The target is the gamma-butyrobetaine hydroxylase-like N-terminal domain-containing protein.

Target sequence: MTTNPGARPQEITINRAASVMRILWLDGHASEFPLRWLRANCPCATCREERRAATMAVADPLRLTATPPPSTEVMGAEFVGQYAIRLTWSDGHATGIFPFAALRACCPCSTCNPEGMPSLVID

Starting minibinder sequence: QRIPAALARRFLGLGSDYVYYIKDASYERLSDGRSRLRLYVRAVYRDDPDRDEPPYYIYRNFIFDGDDIIEVNWRFPLEYPNQ

All structures and outcomes here are computed predictions, untested by experiment.

## Variant 1

E71N+F76L, made in the starting binder, is computed to be strongly unfavorable. Originally, E71 in binder strand 4 rests against target T13, while the loop residue F76 touches target P9, Q10 and F79 and pairs its backbone with Q10. The variant cannot be placed reliably on the target. Losing the aromatic ring may matter, but either swap could be responsible.

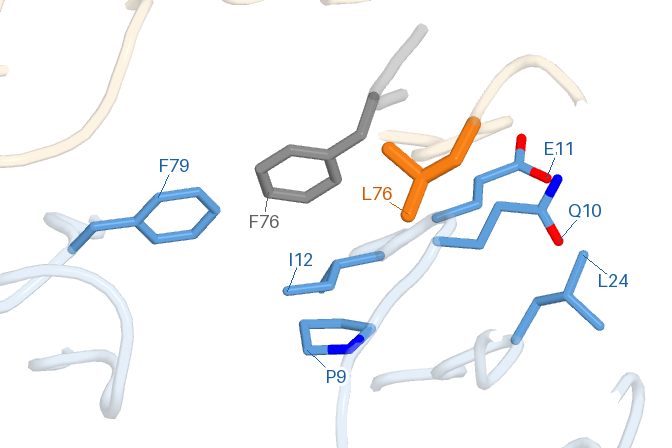
F76L overlaid on the earlier pose, with the old side chain gray, the new one orange and target residues, including P9, Q10 and F79, blue. Only one of the repeated predictions is pictured each time, with dashes for its possible hydrogen bonds; the text follows the consensus of the predictions, so the two can differ.

## Variant 2

Y18L+W74H+R75H+F76M is also computed to be very unfavorable. Binder Y18 and R75 only graze the target, but W74 lies against target I12, I14, A77 and F79. A polar histidine there, together with the loss of the F76 ring, plausibly weakens hydrophobic packing. No dependable binding pose emerges.

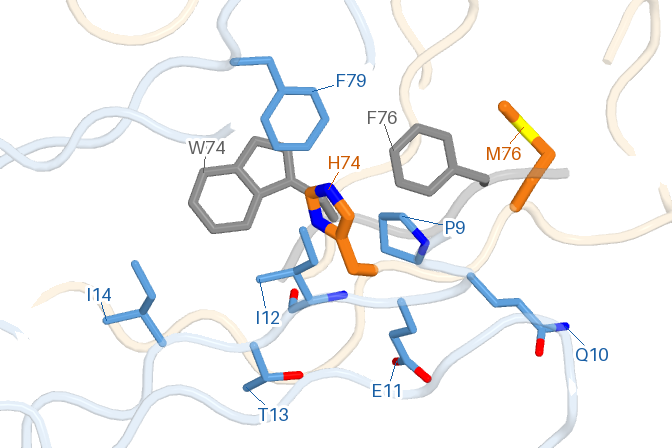
W74H+F76M overlaid on the earlier pose, near target P9, I12, I14 and F79.

## Variant 3

For Y56A+E71D, the computed effect is strongly unfavorable. Both swaps shorten binder side chains that touch the target, Y56 at target Q82 and E71 at target T13. The replacements may not reach as far, though the variant's placement is too uncertain to tell.

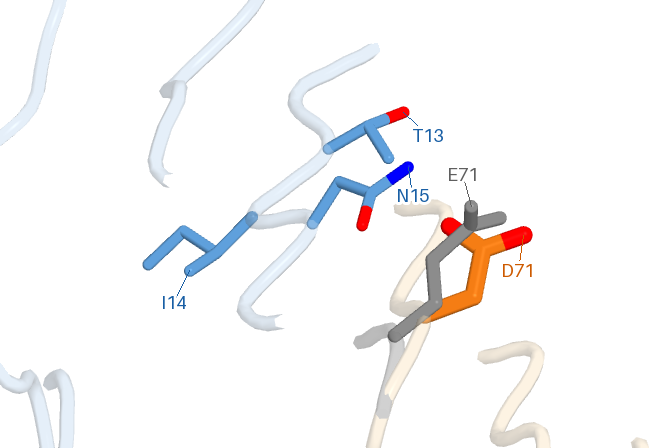
E71D overlaid on the earlier pose, beside target T13, I14 and N15.

## Variant 4

N73T+W74L is computed to be favorable and becomes the best design so far. In binder strand 4, T73 keeps the hydrogen bond to target T13 and the packing on E11, but no longer hydrogen bonds to E11. L74 retains the backbone pairing with target I12 and lies against A77, E78 and F79, giving up tryptophan's packing on I12 and I14.

Elsewhere, binder Y20 and R60 gain hydrogen bonds to target E78 and the A77 backbone, respectively. Threonine's preference for strands and leucine's smaller hydrophobic bulk may together let the binder settle better.

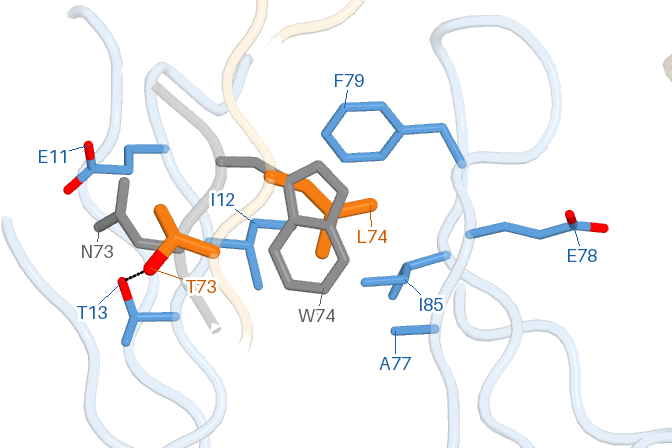
N73T+W74L among target E11, I12, T13, A77, E78 and F79.

## Variant 5

Adding G15S+Y56F+I58E+F76Y is computed to be favorable, and all four swaps carry forward. In a binder loop, S15 hydrogen bonds to target E78, where glycine made no lasting contact. Y76 keeps a ring against target F79 and Q82, loses P9 and F100 in this model, and bonds to the G81 backbone. Binder E58 touches target F79 as isoleucine did, and position 56 has no stable contact either way. The new hydroxyl groups are plausible sources of the gain, which comes although binder R60 loses its bond to target A77.

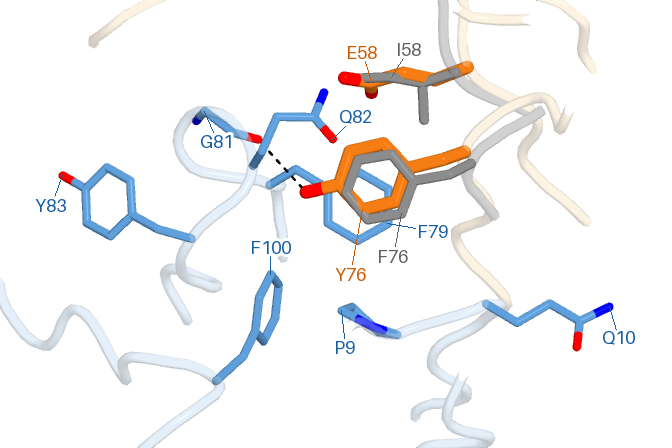
F76Y+I58E with target P9, F79, G81, Q82 and F100.

## Variant 6

I70S+L74K is computed to be highly unfavorable. In the best design so far, binder I70 pairs its backbone with target R16, and L74 lies on target A77, E78 and F79. Lysine may be costly to bury there, even near a glutamate, while serine could weaken strand 4. The variant has no trustworthy pose to test either idea.

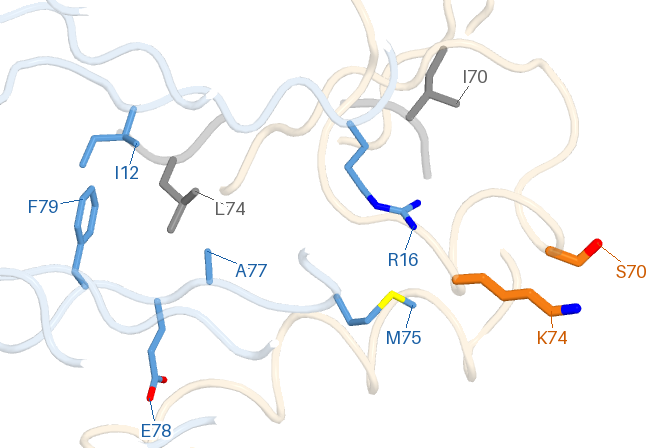
I70S+L74K overlaid on the earlier pose, near target I12, R16, A77, E78 and F79.

## Variant 7

The computed effect of I69L+V72L+R75K is roughly neutral, so the swaps are not kept. Binder L69 and L72 preserve the backbone bonds to target R16 and I14 and add packing on R16, G76 and A77. Meanwhile, K75 only brushes target E11, where arginine packed, and binder F11 loses target A77. Gains and losses may cancel.

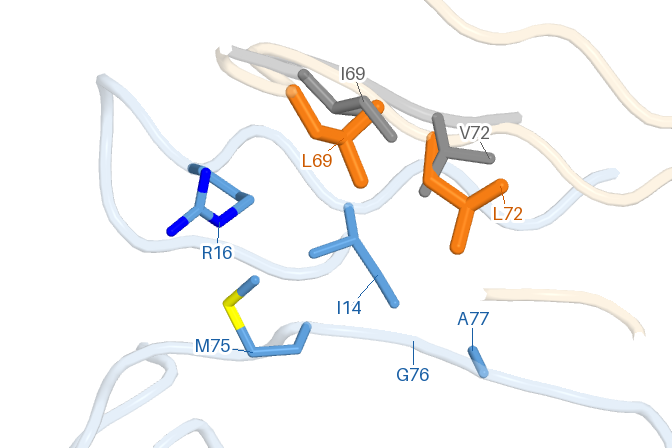
I69L+V72L beside target I14, R16, G76 and A77.

## Variant 8

E58L+I70V+L74E is computed to be strongly unfavorable. Binder E58 and L74 both touch target F79 beforehand, and afterwards no clear binding arrangement is found. Position 74 is again a suspect, since glutamate brings charge into a largely nonpolar contact and could repel target E78, but its effect is not isolated.

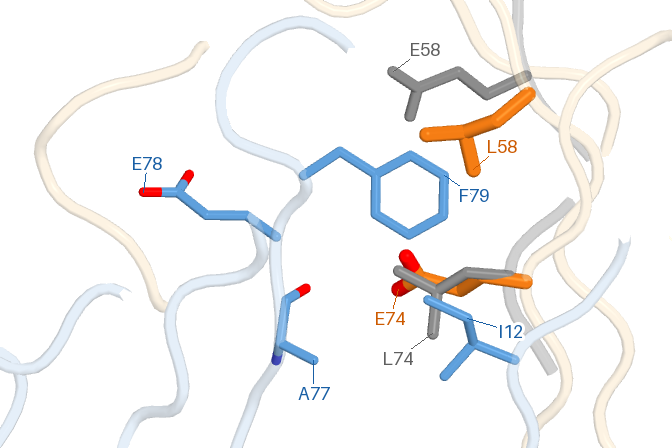
E58L+L74E with target I12, A77, E78 and F79.

## Variant 9

With R2L+D17R+R60Y, the computed outcome is favorable, making this the best design so far. Binder D17 formed a salt bridge with target R86 but sat near the like-charged E78. R17 instead lies on target V80, though close to the positive R86. In strand 3, Y60 hydrogen bonds to the backbone of target A77, whereas arginine only skimmed E78. Position 2 makes no lasting contact. The added bond and packing may outweigh the lost salt bridge.

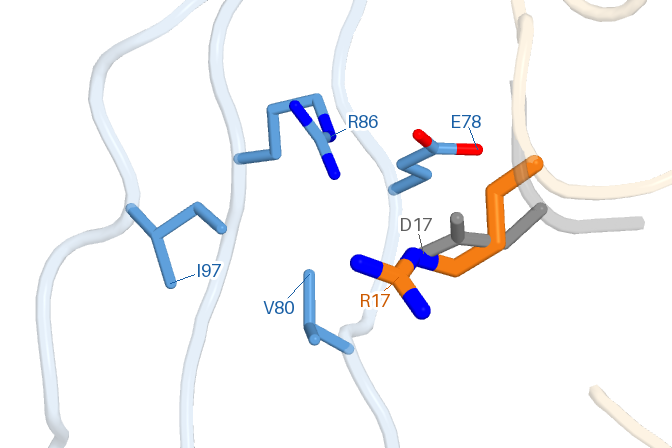
D17R near target E78, V80, R86 and I97.

## Variant 10

L14A+D47N+I70V is computed to be unfavorable. Shortening L14 in binder helix 1 removes its packing on target M75, and binder Y60 loses its bond to target A77. V70 keeps the backbone pairing with target R16, and position 47 stays out of the interface, so the lost leucine is the likeliest cause.

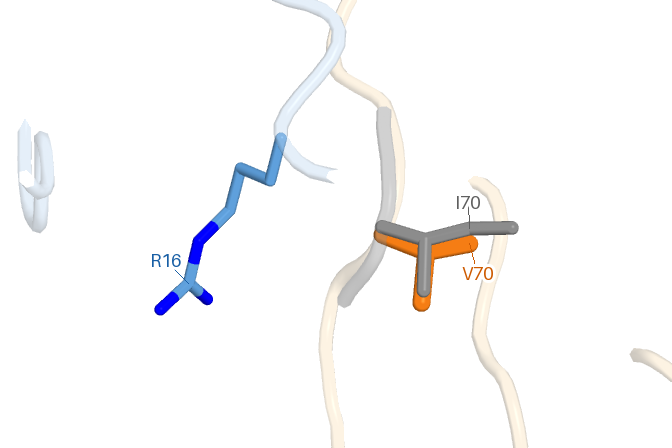
I70V beside target R16.

## Variant 11

G13A+Y40F is computed to be essentially neutral and is not carried forward. These binder positions, in helix 1 and strand 2, make no persistent target contact before or after.

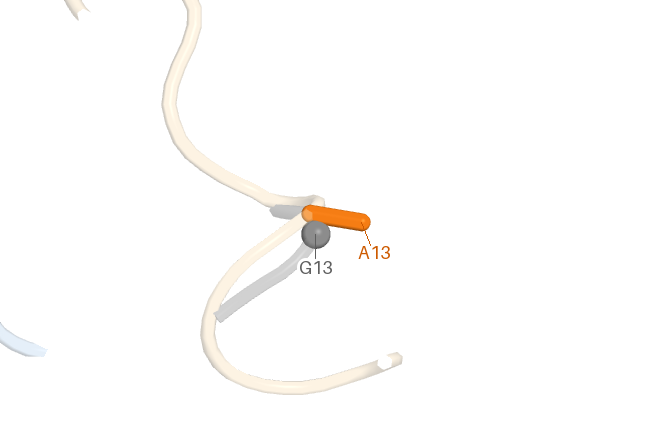
G13A, with no target residue near enough to draw.

## Variant 12

F11Q+Y20N+R75K gives a very unfavorable computed result. Binder F11 covers target M75, G76 and A77, whereas glutamine hardly reaches M75. N20 loses tyrosine's hydrogen bond to target E78, presumably because it is too short. Binder L14, Y18 and Y60 also lose contacts, while K75 still rests on target E11. The damage therefore seems to center on the target stretch from M75 to G81.

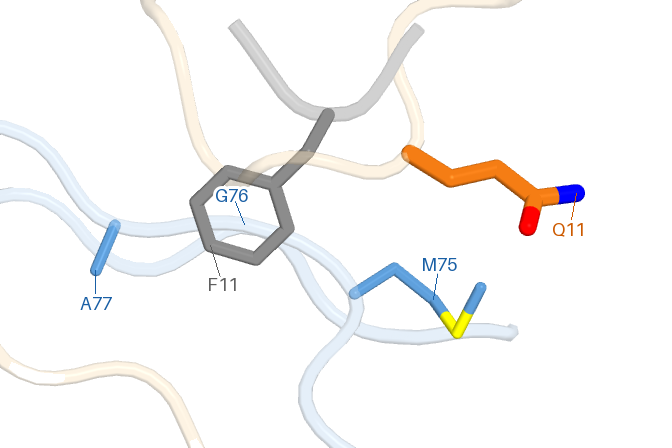
F11Q with target M75, G76 and A77.

## Variant 13

L14A+S15G+Y20H+I70V is computed to be unfavorable. Binder A14 leaves target M75 for backbone bonds to R86 and T88. Positions 15 and 20 lose their hydrogen bonds to target E78, and binder Y60 loses its bond to target A77. V70 keeps its backbone pairing and binder S16 picks up target E78, but the new contacts apparently do not compensate.

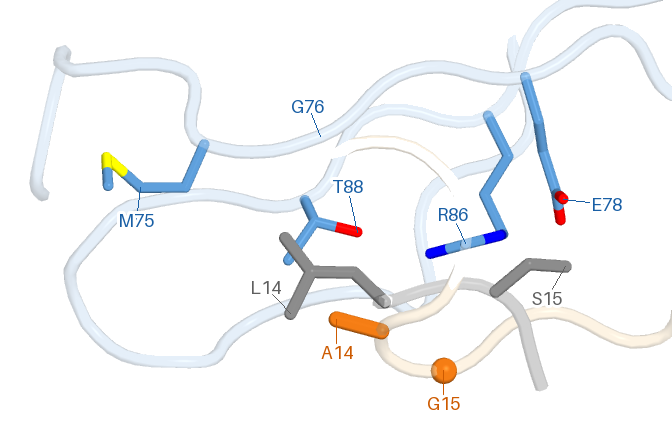
L14A+S15G near target M75, E78, R86 and T88.

## Variant 14

I70V+L78K is computed to be about neutral, leaving the best design so far unchanged. Binder position 70 holds target R16 through its backbone, which valine does too, and binder position 78 has no stable contact. This suggests that the earlier losses involving I70V come mainly from the accompanying swaps.

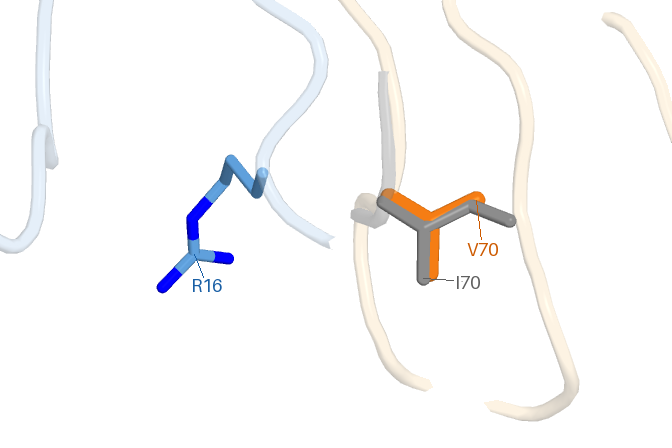
I70V next to target R16.

## Variant 15

For S15D+T73D, the computed result is strongly unfavorable. Binder S15 hydrogen bonds to target E78, while T73 bonds to target T13 and rests on E11. Each swap thus puts a negative charge beside a target glutamate. Repulsion is a reasonable explanation, although the variant's pose is unresolved.

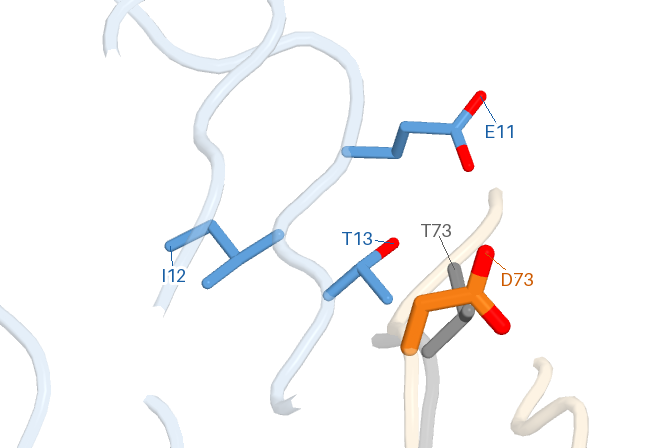
T73D overlaid on the earlier pose, beside target E11, I12 and T13.

## Variant 16

Y20K+V72S is computed to be highly unfavorable. Binder K20 replaces tyrosine's hydrogen bond with a salt bridge to target E78, and S72 keeps the backbone pairing with target I14. However, binder F11, L14 and S15 lose their respective contacts with target A77, M75 and E78. The tyrosine ring or the valine may support the surrounding interface in a way that a salt bridge cannot replace.

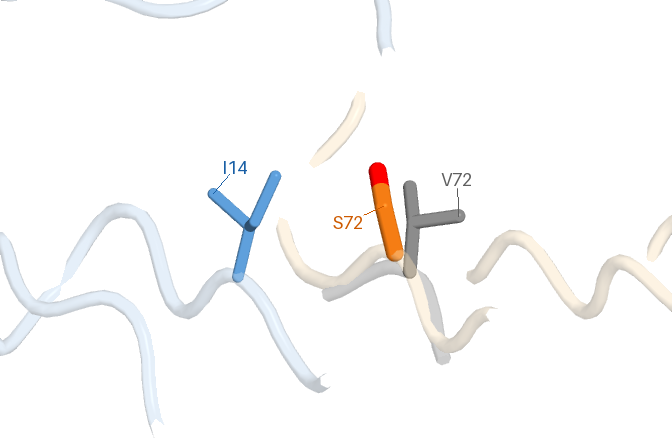
V72S beside target I14.

## Variant 17

Y60F+T73N+Y76F is computed to be unfavorable. Without their hydroxyls, binder positions 60 and 76 lose hydrogen bonds to the backbones of target A77 and G81. F76 touches only target F79, whereas Y76 in the best design so far also reaches P9, Q82 and F100. Binder N73 bonds to target E11 and T13, but binder Y20 lets go of target E78. The missing hydroxyls probably contribute, though T73N may share the cost.

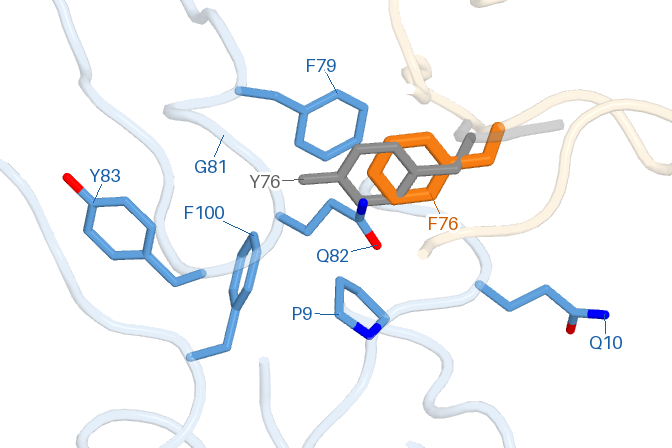
Y76F among target P9, F79, G81, Q82 and F100.

## The resulting design

The best design overall is variant 9, computed to be far more favorable than the start, with a confidently predicted interface. It carries R2L+G15S+D17R+Y56F+I58E+R60Y+N73T+W74L+F76Y.

Final sequence: QLIPAALARRFLGLSSRYVYYIKDASYERLSDGRSRLRLYVRAVYRDDPDRDEPPFYEYYNFIFDGDDIIEVTLRYPLEYPNQ

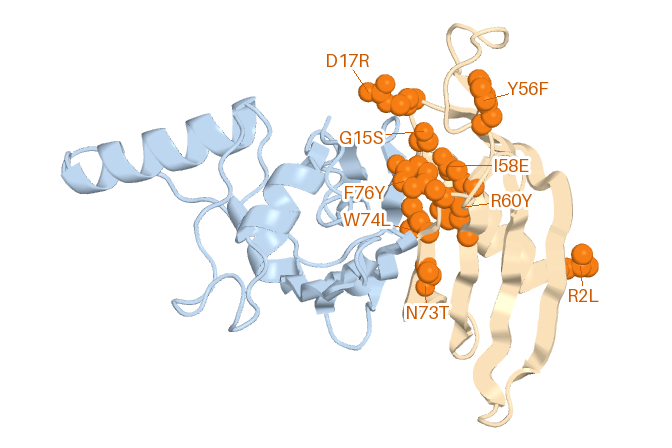
The final complex, with the target pale blue, the binder pale orange and side chains that differ from the start as orange spheres.

The predictions favor a binder whose strand 4 pairs, through the backbones of positions 70, 72 and 74, with target R16, I14 and I12. Aliphatic side chains suit this strand: isoleucine or valine at 70, valine or leucine at 72, and leucine at 74. Threonine fits at 73, against target E11 and T13.

Along target M75 to Q82, they favor large hydrophobic residues at binder 11 and 14, serine at 15 and tyrosine at 20 to bond with target E78, and tyrosines at 60 and 76 to reach the target backbone at A77 and G81.

These preferences are inferred from combined swaps. With that caution, the predictions argue against charged or polar residues at binder 74, aspartate at 15 or 73, serine at 70 or 72, shorter side chains at 14 or 71, and replacing the phenylalanine or tyrosine rings at 11, 20 and 76.